Biochemist: The target is a transcriptional repressor from Planctomycetota, possibly just one domain of it: MSRSTQQRAAIRACLEAAPGPLLPEEVLAIAQRECATLGQATVYRTLAALELEGDVARVVAADGRARFERTQGHHHHFACRSCDRVFDVEGCRSSAAALTRGLPEGFVLEGHDVWLQGLCAGCAG

The starting design is an 89-residue minibinder: GKYTVDGNEVEIIDDDDDDDSPFYAARVTAPDGREYFVVANLRDRRLYASLYSIDGSAASIRRSVPYDGDDPTEAELLLAAARIVLAAR

Folding the sequences together gives this model.
Amino acid sequence: MSRSTQQRAAIRACLEAAPGPLLPEEVLAIAQRECATLGQATVYRTLAALELEGDVARVVAADGRARFERTQGHHHHFACRSCDRVFDVEGCRSSAAALTRGLPEGFVLEGHDVWLQGLCAGCAG
Amino acid sequence: GKYTVDGNEVEIIDDDDDDDSPFYAARVTAPDGREYFVVANLRDRRLYASLYSIDGSAASIRRSVPYDGDDPTEAELLLAAARIVLAAR
Repeated sequence: MSRSTQQRAAIRACLEAAPGPLLPEEVLAIAQRECATLGQATVYRTLAALELEGDVARVVAADGRARFERTQGHHHHFACRSCDRVFDVEGCRSSAAALTRGLPEGFVLEGHDVWLQGLCAGCAG
Repeated sequence: GKYTVDGNEVEIIDDDDDDDSPFYAARVTAPDGREYFVVANLRDRRLYASLYSIDGSAASIRRSVPYDGDDPTEAELLLAAARIVLAAR
């Protein structure tokens, strides 16, 4: 396995195990445990490459910082105001029909996002 | 090497050369000491540029623009990318 393939695999494994999208510095810290020679710039380059290929998706929270997660089906996010971590929120409970009823005549709904905000369990204590 | 873009110091990073990807990275230091990464890629005659705030002091920025020049060096591509995303900051 090439070094580039090993680095890519470590970064993918990190994202797949995470409970939500991660900042590049979080990816580096976690993935270095499996690939000790992994450098900061390599993480940024690899995330950019995986994003371009469609394997990784960019998530930008209210802080404006890009976080990254494995590409997956439609889901939402929860931002903890204390630790600044972002967590995946399972599924979508909203119907397109319900969301469309609020739109002006002639508008076409093509998607939506929901951001929840508050304290995670670790910070709520 | 070190370069300057709009008053920001730009230093090309070579972490280890086993990466066969055409993606390039540079560290950027602003006059006020804030640090960023710029990541650049040239694909299908478009320059893809991203700016990341290392210390969390600013939002991330992503841009893509047509690129009509000759095939650039790593430095030329990164400096072009830096100019675009630092201006959008």

How does it sit?

Structural biologist: Every structure and binding change here is computed, with no measurement to confirm it. The binder's strands and loops lie against the target helix carrying A41, Y44 and R45. An acidic binder loop pairs with target R3 and R45, while binder S60 makes a backbone hydrogen bond with target G64.

Biochemist: Would I regret ordering the binder mutations F23I+A58W? F23 rests on target R45, A48, A49 and L52, and A58 grazes target R65.

Structural biologist: Probably; predicted binding gets worse. No reliable pose emerges, so I can't apportion blame.

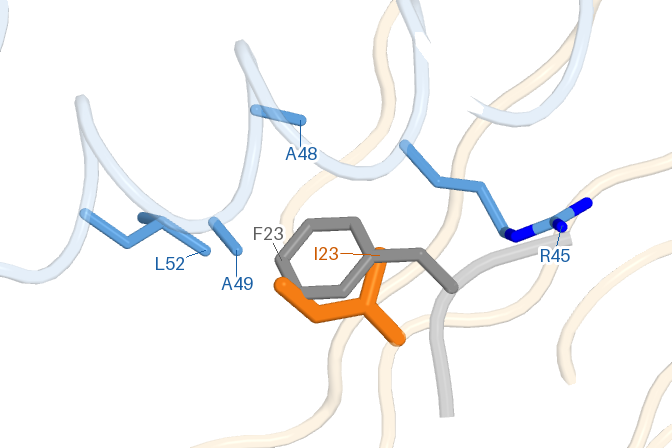
F23I beside target R45, A48, A49 and L52, with the old side chain gray, the new one orange and target residues blue. These views use one predicted model apiece and draw its polar contacts as dashes; the text counts only contacts that most of the models share.

Biochemist: Is D16Q+Y24Q+V39Y an improvement on the start? D16 pairs with target R3, Y24 brushes target R45, and V39 leans on target Y44.

Structural biologist: No, it's predicted to be a large step backward, with no dependable pose. Losing a salt bridge or crowding target Y44 could each contribute.

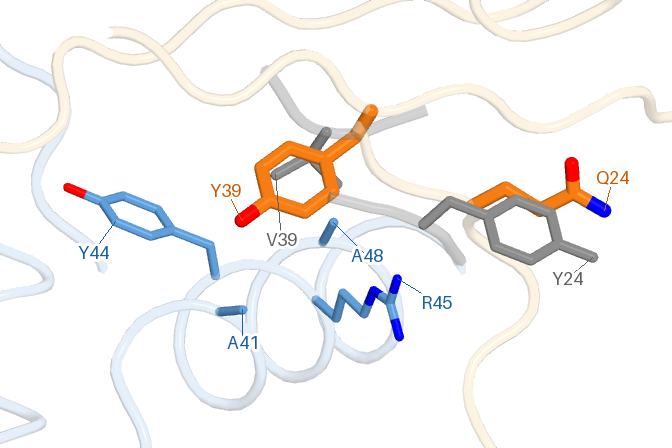
V39Y and Y24Q near target A41, Y44, R45 and A48.

Biochemist: Does binding rise after F23L+V39R+A59M? F23 and V39 lie against the target helix, and A59 touches target G64.

Structural biologist: No, predicted binding falls sharply, and the placement is uncertain. Arginine may fit poorly in valine's small nonpolar site, but that mutation isn't isolated.

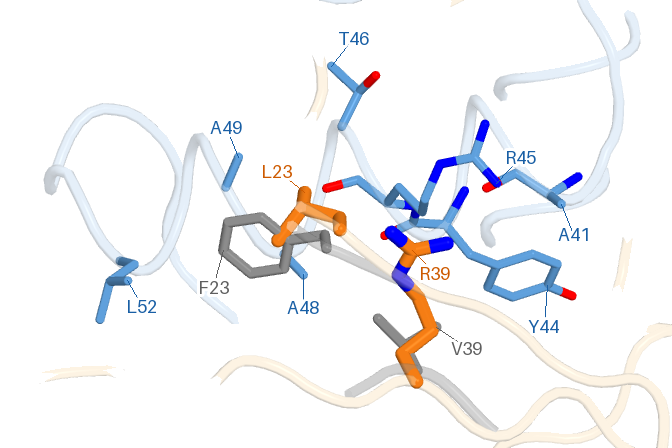
F23L and V39R laid onto the earlier pose, near target Y44, R45, A48 and L52.

Biochemist: Would I regret A58I alone? The alanine only skims target R65.

Structural biologist: Probably; modelled binding weakens, and no convincing complex forms. That faint contact explains little, though a branched side chain might strain the binder's loop. The starting design remains the current lead.

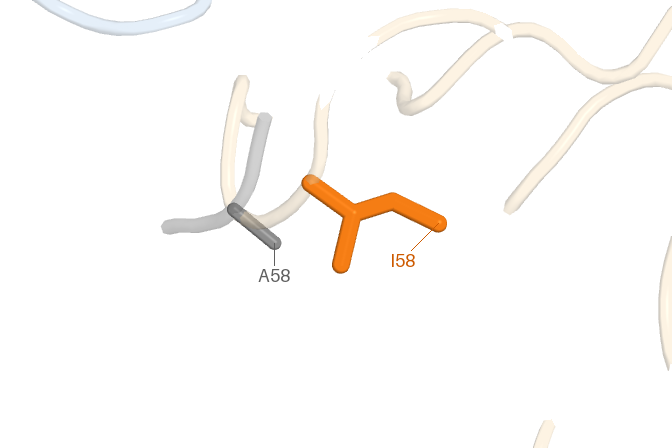
A58I, with no target residue close enough to draw.

Biochemist: Is F37M+Y48H an improvement? F37 covers target Q40, A41 and Y44, while Y48 has no lasting target contact.

Structural biologist: Yes, a predicted improvement, and it becomes the current lead. M37 keeps the same partners, H48 makes no steady contact, and binder D15 gains a salt bridge to target R45. Flexible methionine may settle against the helix better than a rigid ring, though either mutation could be responsible.

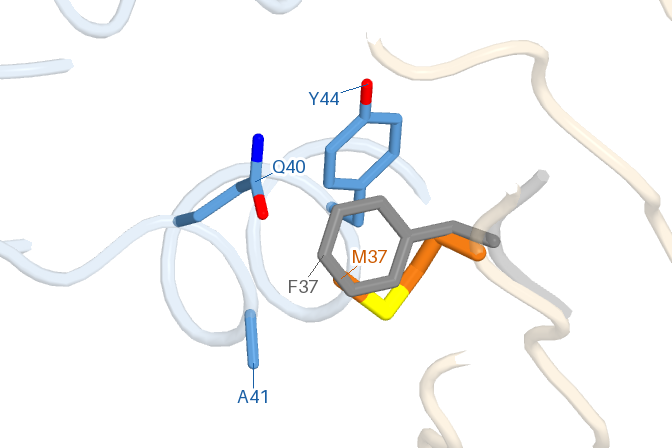
F37M against target Q40, A41 and Y44.

Biochemist: Does binding rise on adding F23I+V39H? Here F23 contacts target A48, A49 and L52, and V39 still meets target Y44.

Structural biologist: No, it falls steeply in the prediction, leaving no trustworthy pose. Every candidate enlarging V39 has fared badly, which suggests limited room, although each carries other mutations.

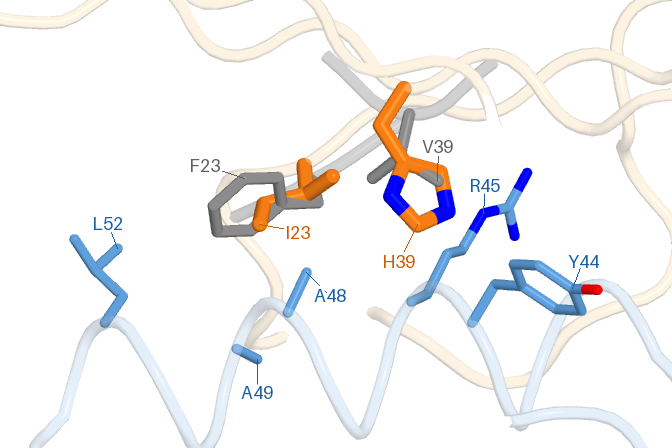
F23I and V39H near target Y44, R45, A48, A49 and L52.

Biochemist: Is A25D something I'd regret ordering? A25 sits against target R45.

Structural biologist: Probably; computed binding gets much worse, with no settled pose. An acid beside arginine sounds attractive, but a tightly covered strand position may leave a carboxylate neither space nor water.

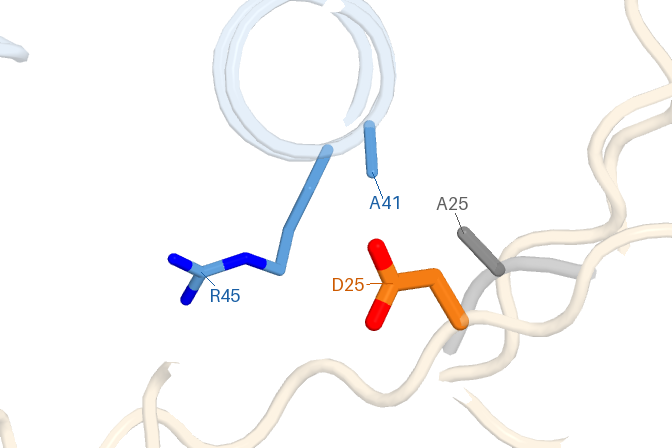
A25D beside target A41 and R45.

Biochemist: Does K2T+D19P improve on the current lead? K2 has no regular target partner, and D19 just brushes target S4.

Structural biologist: No, it's predicted to be on par, so it isn't kept. Neither new residue holds onto the target, which may explain the tolerance. Binder D17 and D18 gain hydrogen bonds to target T42 and S4, while binder Y52 loses its bond to target R58.

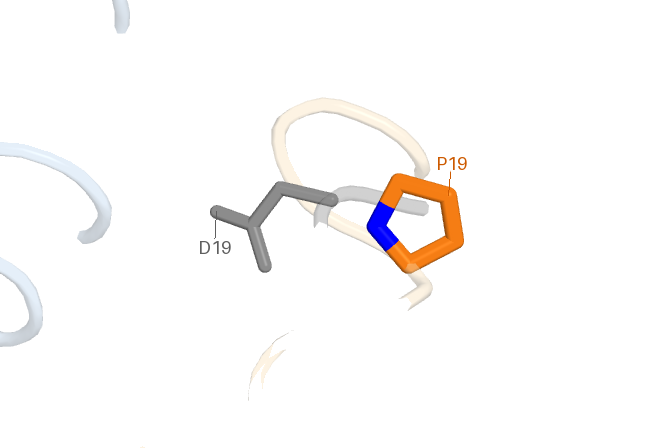
D19P, with the old binder laid onto the new pose and no target residue near enough to draw.

Biochemist: Does binding rise with I13K+A25H+N41S? I13 contacts target A41, A25 meets target R45, and N41 grazes target L52.

Structural biologist: No, predicted binding drops a long way. H25 touches target A41 and hydrogen-bonds to target R45, but K13 and S41 are disengaged, and binder D15 loses its salt bridge. The new bond may not repay the lost packing and charge pairing.

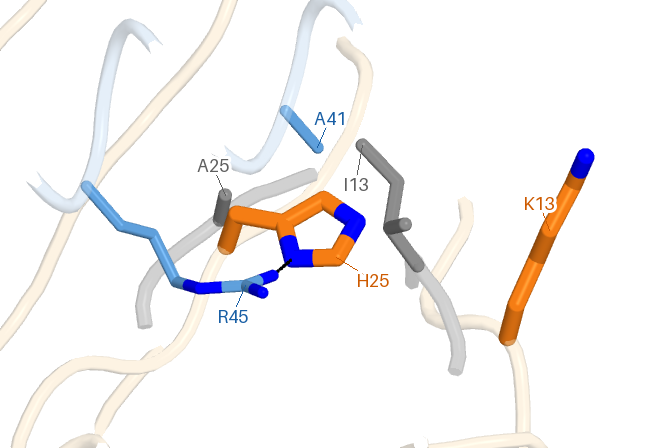
A25H and I13K near target A41 and R45.

Biochemist: Would I regret D19E+A59V? D19 lightly touches target S4, and A59 rests on target G64.

Structural biologist: Not really; predicted binding is about unchanged, and the current lead stays. Neither replacement keeps a steady target contact. Binder D18 gains a salt bridge to target R45, perhaps offsetting the losses.

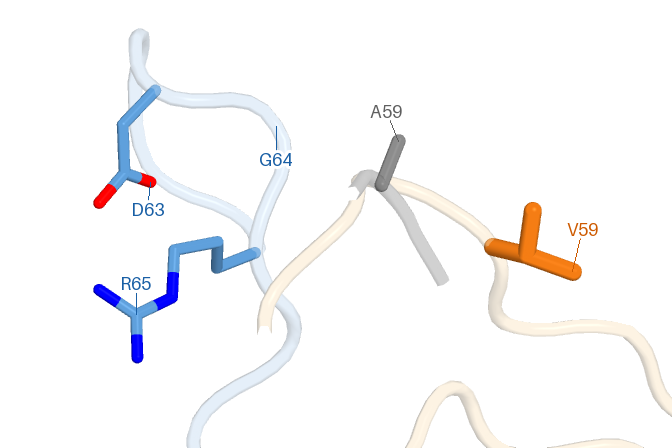
A59V beside target D63, G64 and R65.

Biochemist: Is A25E an improvement? It puts a longer acid where alanine meets target R45.

Structural biologist: No, it's a big step backward in the model, without a credible pose. The extra reach doesn't rescue an acid here, which fits a shortage of space.

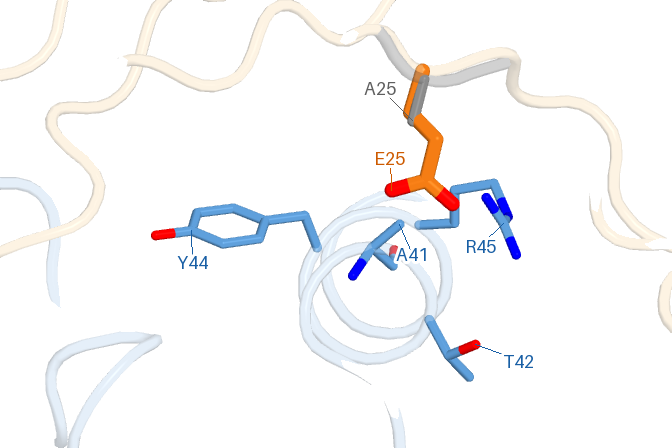
A25E laid onto the earlier pose, near target A41, T42, Y44 and R45.

Biochemist: Does binding rise after A25K+A58Q? A25 lies against target R45, and A58 scarcely reaches target R65.

Structural biologist: No, it's expected to fall heavily, and the binder's position is unresolved. Lysine could crowd and repel target R45, and glutamine may add its own cost.

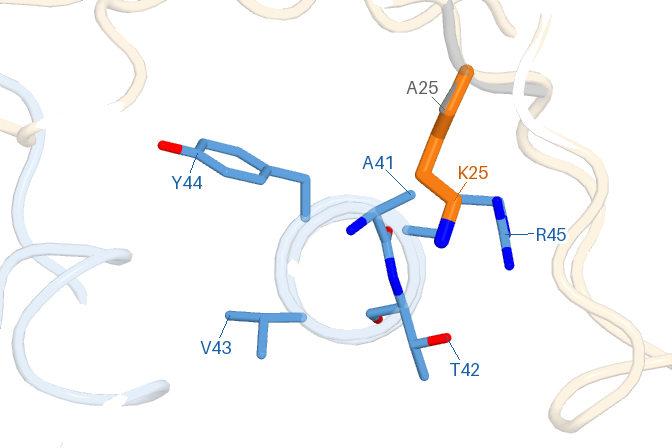
A25K laid onto the earlier pose, alongside target A41 through R45.

Biochemist: Would I regret ordering S50N? The serine only just reaches target R58.

Structural biologist: No, it improves predicted binding and becomes the current lead. N50 hydrogen-bonds to target R58, while binder Y52 gives up its bond to that arginine. The longer amide probably offers a better-placed oxygen than serine does.

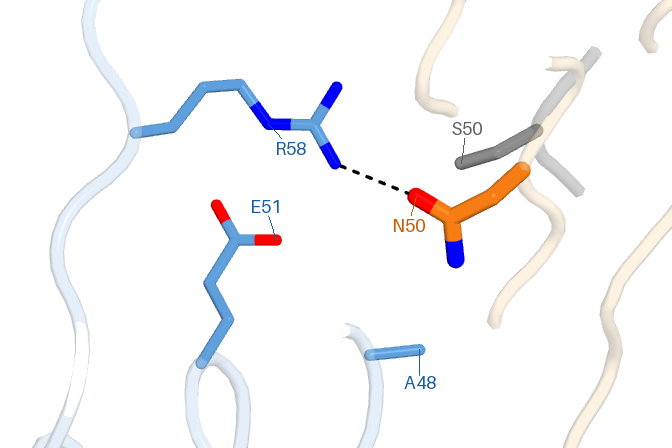
S50N near target A48, E51 and R58.

Biochemist: Is F23Y+A59E an improvement on that? F23 spans target R45, A48, A49 and L52, and A59 meets target G64.

Structural biologist: No, it's a predicted step backward. Both replacements keep those partners, but contacts elsewhere slip, including binder M37 with target A41 and binder H48 with target L52. Added polarity may be costly, though the contacts don't settle the cause.

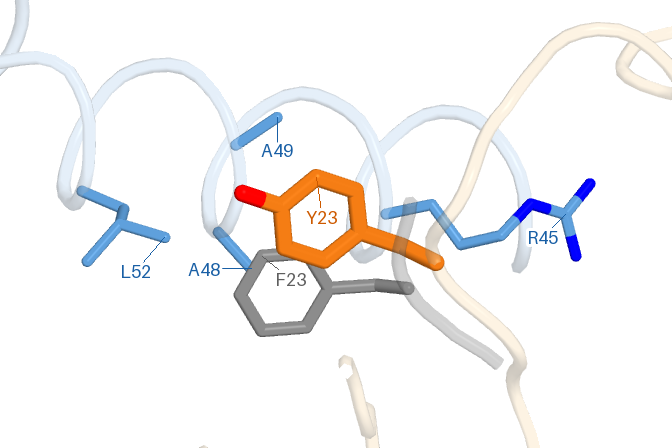
F23Y against target R45, A48, A49 and L52.

Biochemist: Does binding rise with S21L+I54L? S21 touches target R45, while I54 skims target Q40 and Y44.

Structural biologist: Yes, it rises in the prediction, making this candidate the current lead. L21 lies against target R45 and A49, and L54 settles onto target Y44. Better nonpolar coverage of the helix is a plausible reason, though I can't credit either leucine alone.

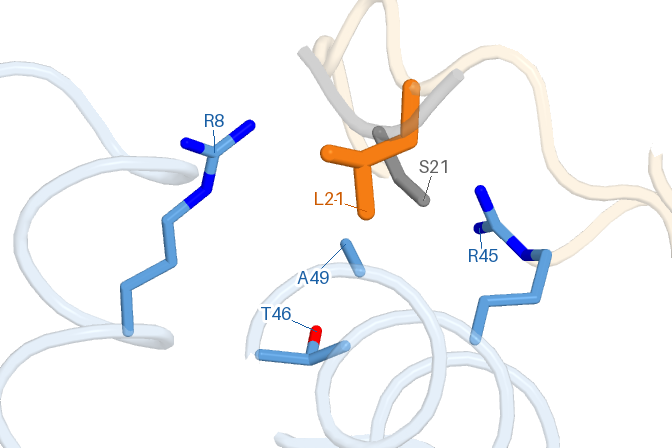
S21L near target R8, R45, T46 and A49.

Biochemist: Would I regret D14R+F23A+Y52F? D14 has no stable target contact, and F23 covers target R45, A48, A49 and L52. Y52 touches target Y44 and F68, and again hydrogen-bonds to target R58.

Structural biologist: No, computed binding improves, and all three join the current lead. R14 stays unengaged. A23 touches target R45 and hydrogen-bonds to it through the binder backbone, while F52 nestles among target P24, Y44 and F68. With binder N50 serving target R58, the tyrosine hydroxyl may be dispensable, but the mutations' separate effects are unknown.

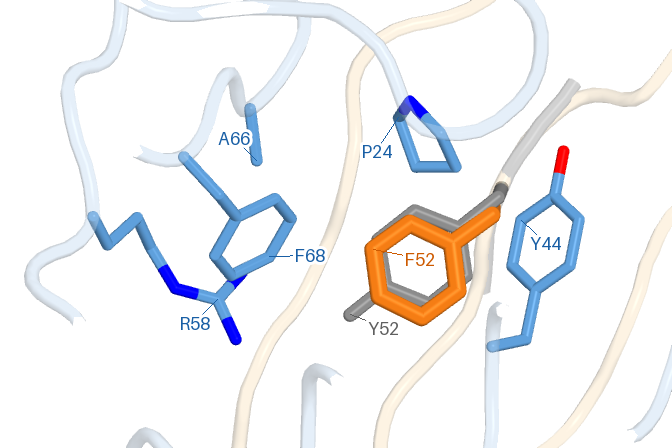
Y52F among target P24, Y44, R58, A66 and F68.

Biochemist: Is A25S+A58L an improvement? A25 still abuts target R45, and A58 brushes target R65.

Structural biologist: No, the prediction is a step backward. S25 adds a hydrogen bond to target R45, L58 finds no steady partner, and binder D18 switches its salt bridge from target R3 to R45. Since A58I hurts alone, serine isn't necessarily the culprit.

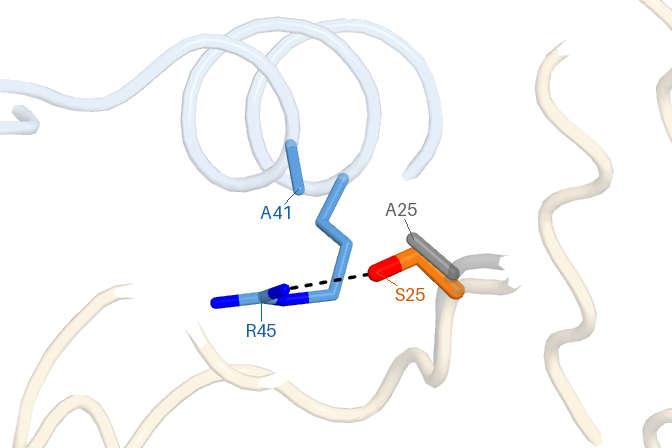
A25S beside target A41 and R45.

Biochemist: Does binding rise after D15E? D15 touches target G39 and A41, and hydrogen-bonds to the target backbone at Q40, A41 and T42, plus the T42 side chain.

Structural biologist: No, predicted binding stays flat, so D15 stays. E15 keeps those contacts except the bond to target Q40. Either acid can probably cap the start of this helix, where backbone NH groups need partners.

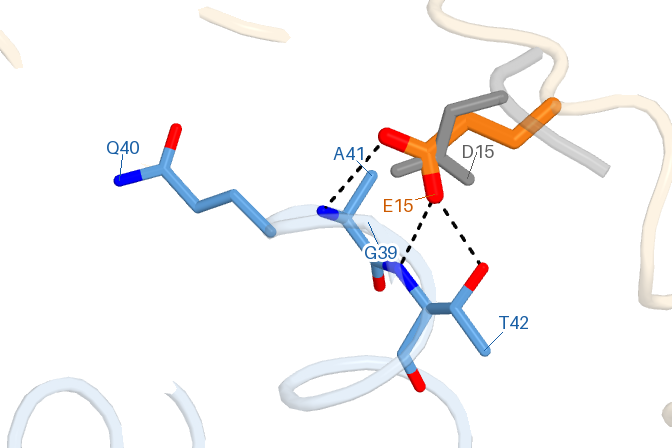
D15E beside target G39, Q40, A41 and T42.

Biochemist: Would I regret R62E? R62 forms a salt bridge with target E51 but lies against the like-charged target R58.

Structural biologist: Not really; modelled binding is essentially unchanged, and the mutation isn't kept. E62 pairs with target R58 but now sits near target E51, apparently trading one attraction and repulsion for another.

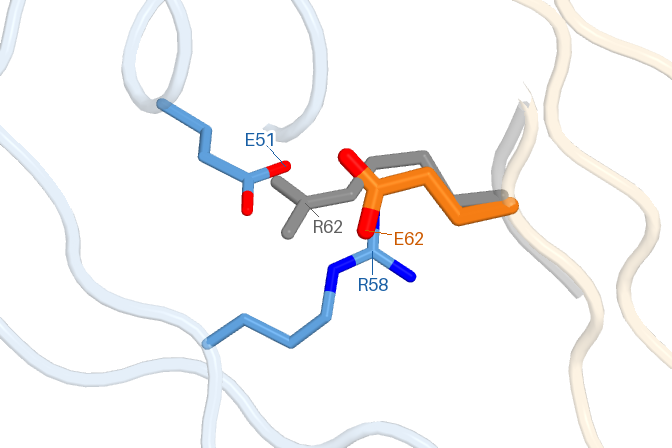
R62E near target E51 and R58.

Biochemist: Which candidate is best overall?

Structural biologist: The one carrying D14R+S21L+F23A+F37M+Y48H+S50N+Y52F+I54L. It has a confidently modelled interface and is predicted to bind far better than the start: GKYTVDGNEVEIIRDDDDDDLPAYAARVTAPDGREYMVVANLRDRRLHANLFSLDGSAASIRRSVPYDGDDPTEAELLLAAARIVLAAR

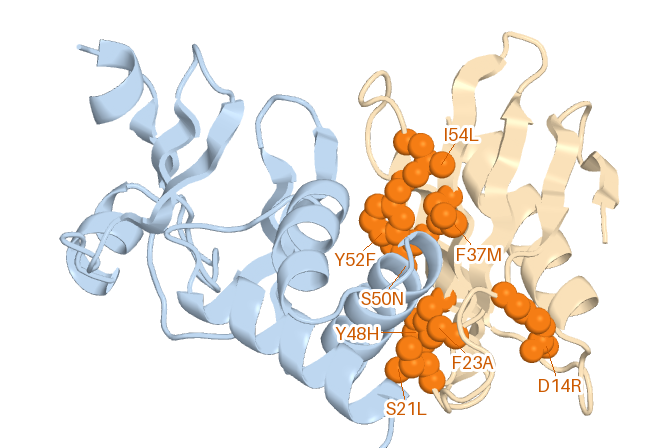
The whole final complex, with the target pale blue, the binder pale orange and side chains that differ from the start as orange spheres.

Biochemist: So what does this target want from a binder?

Structural biologist: The predictions favor nonpolar coverage of target A41, Y44 and R45, supplied by binder I13, L21, M37, V39 and L54, with F52 reaching target P24 and F68. Alanine suits binder position 25, and position 23 can do without its ring, at least alongside the accompanying mutations.

Around that core, they favor well-placed polar groups: an acid at binder position 15 to cap the target helix, loop aspartates facing target R3, R8 and R45, asparagine at binder position 50 for target R58, and backbone pairing between binder S60 and target G64. Binder position 62 tolerates either charge.

They argue against acids at binder position 25, despite the neighboring arginine, and isoleucine at 58. More tentatively, since those mutations come in combinations, they disfavor other larger side chains at binder positions 25, 39 and 58.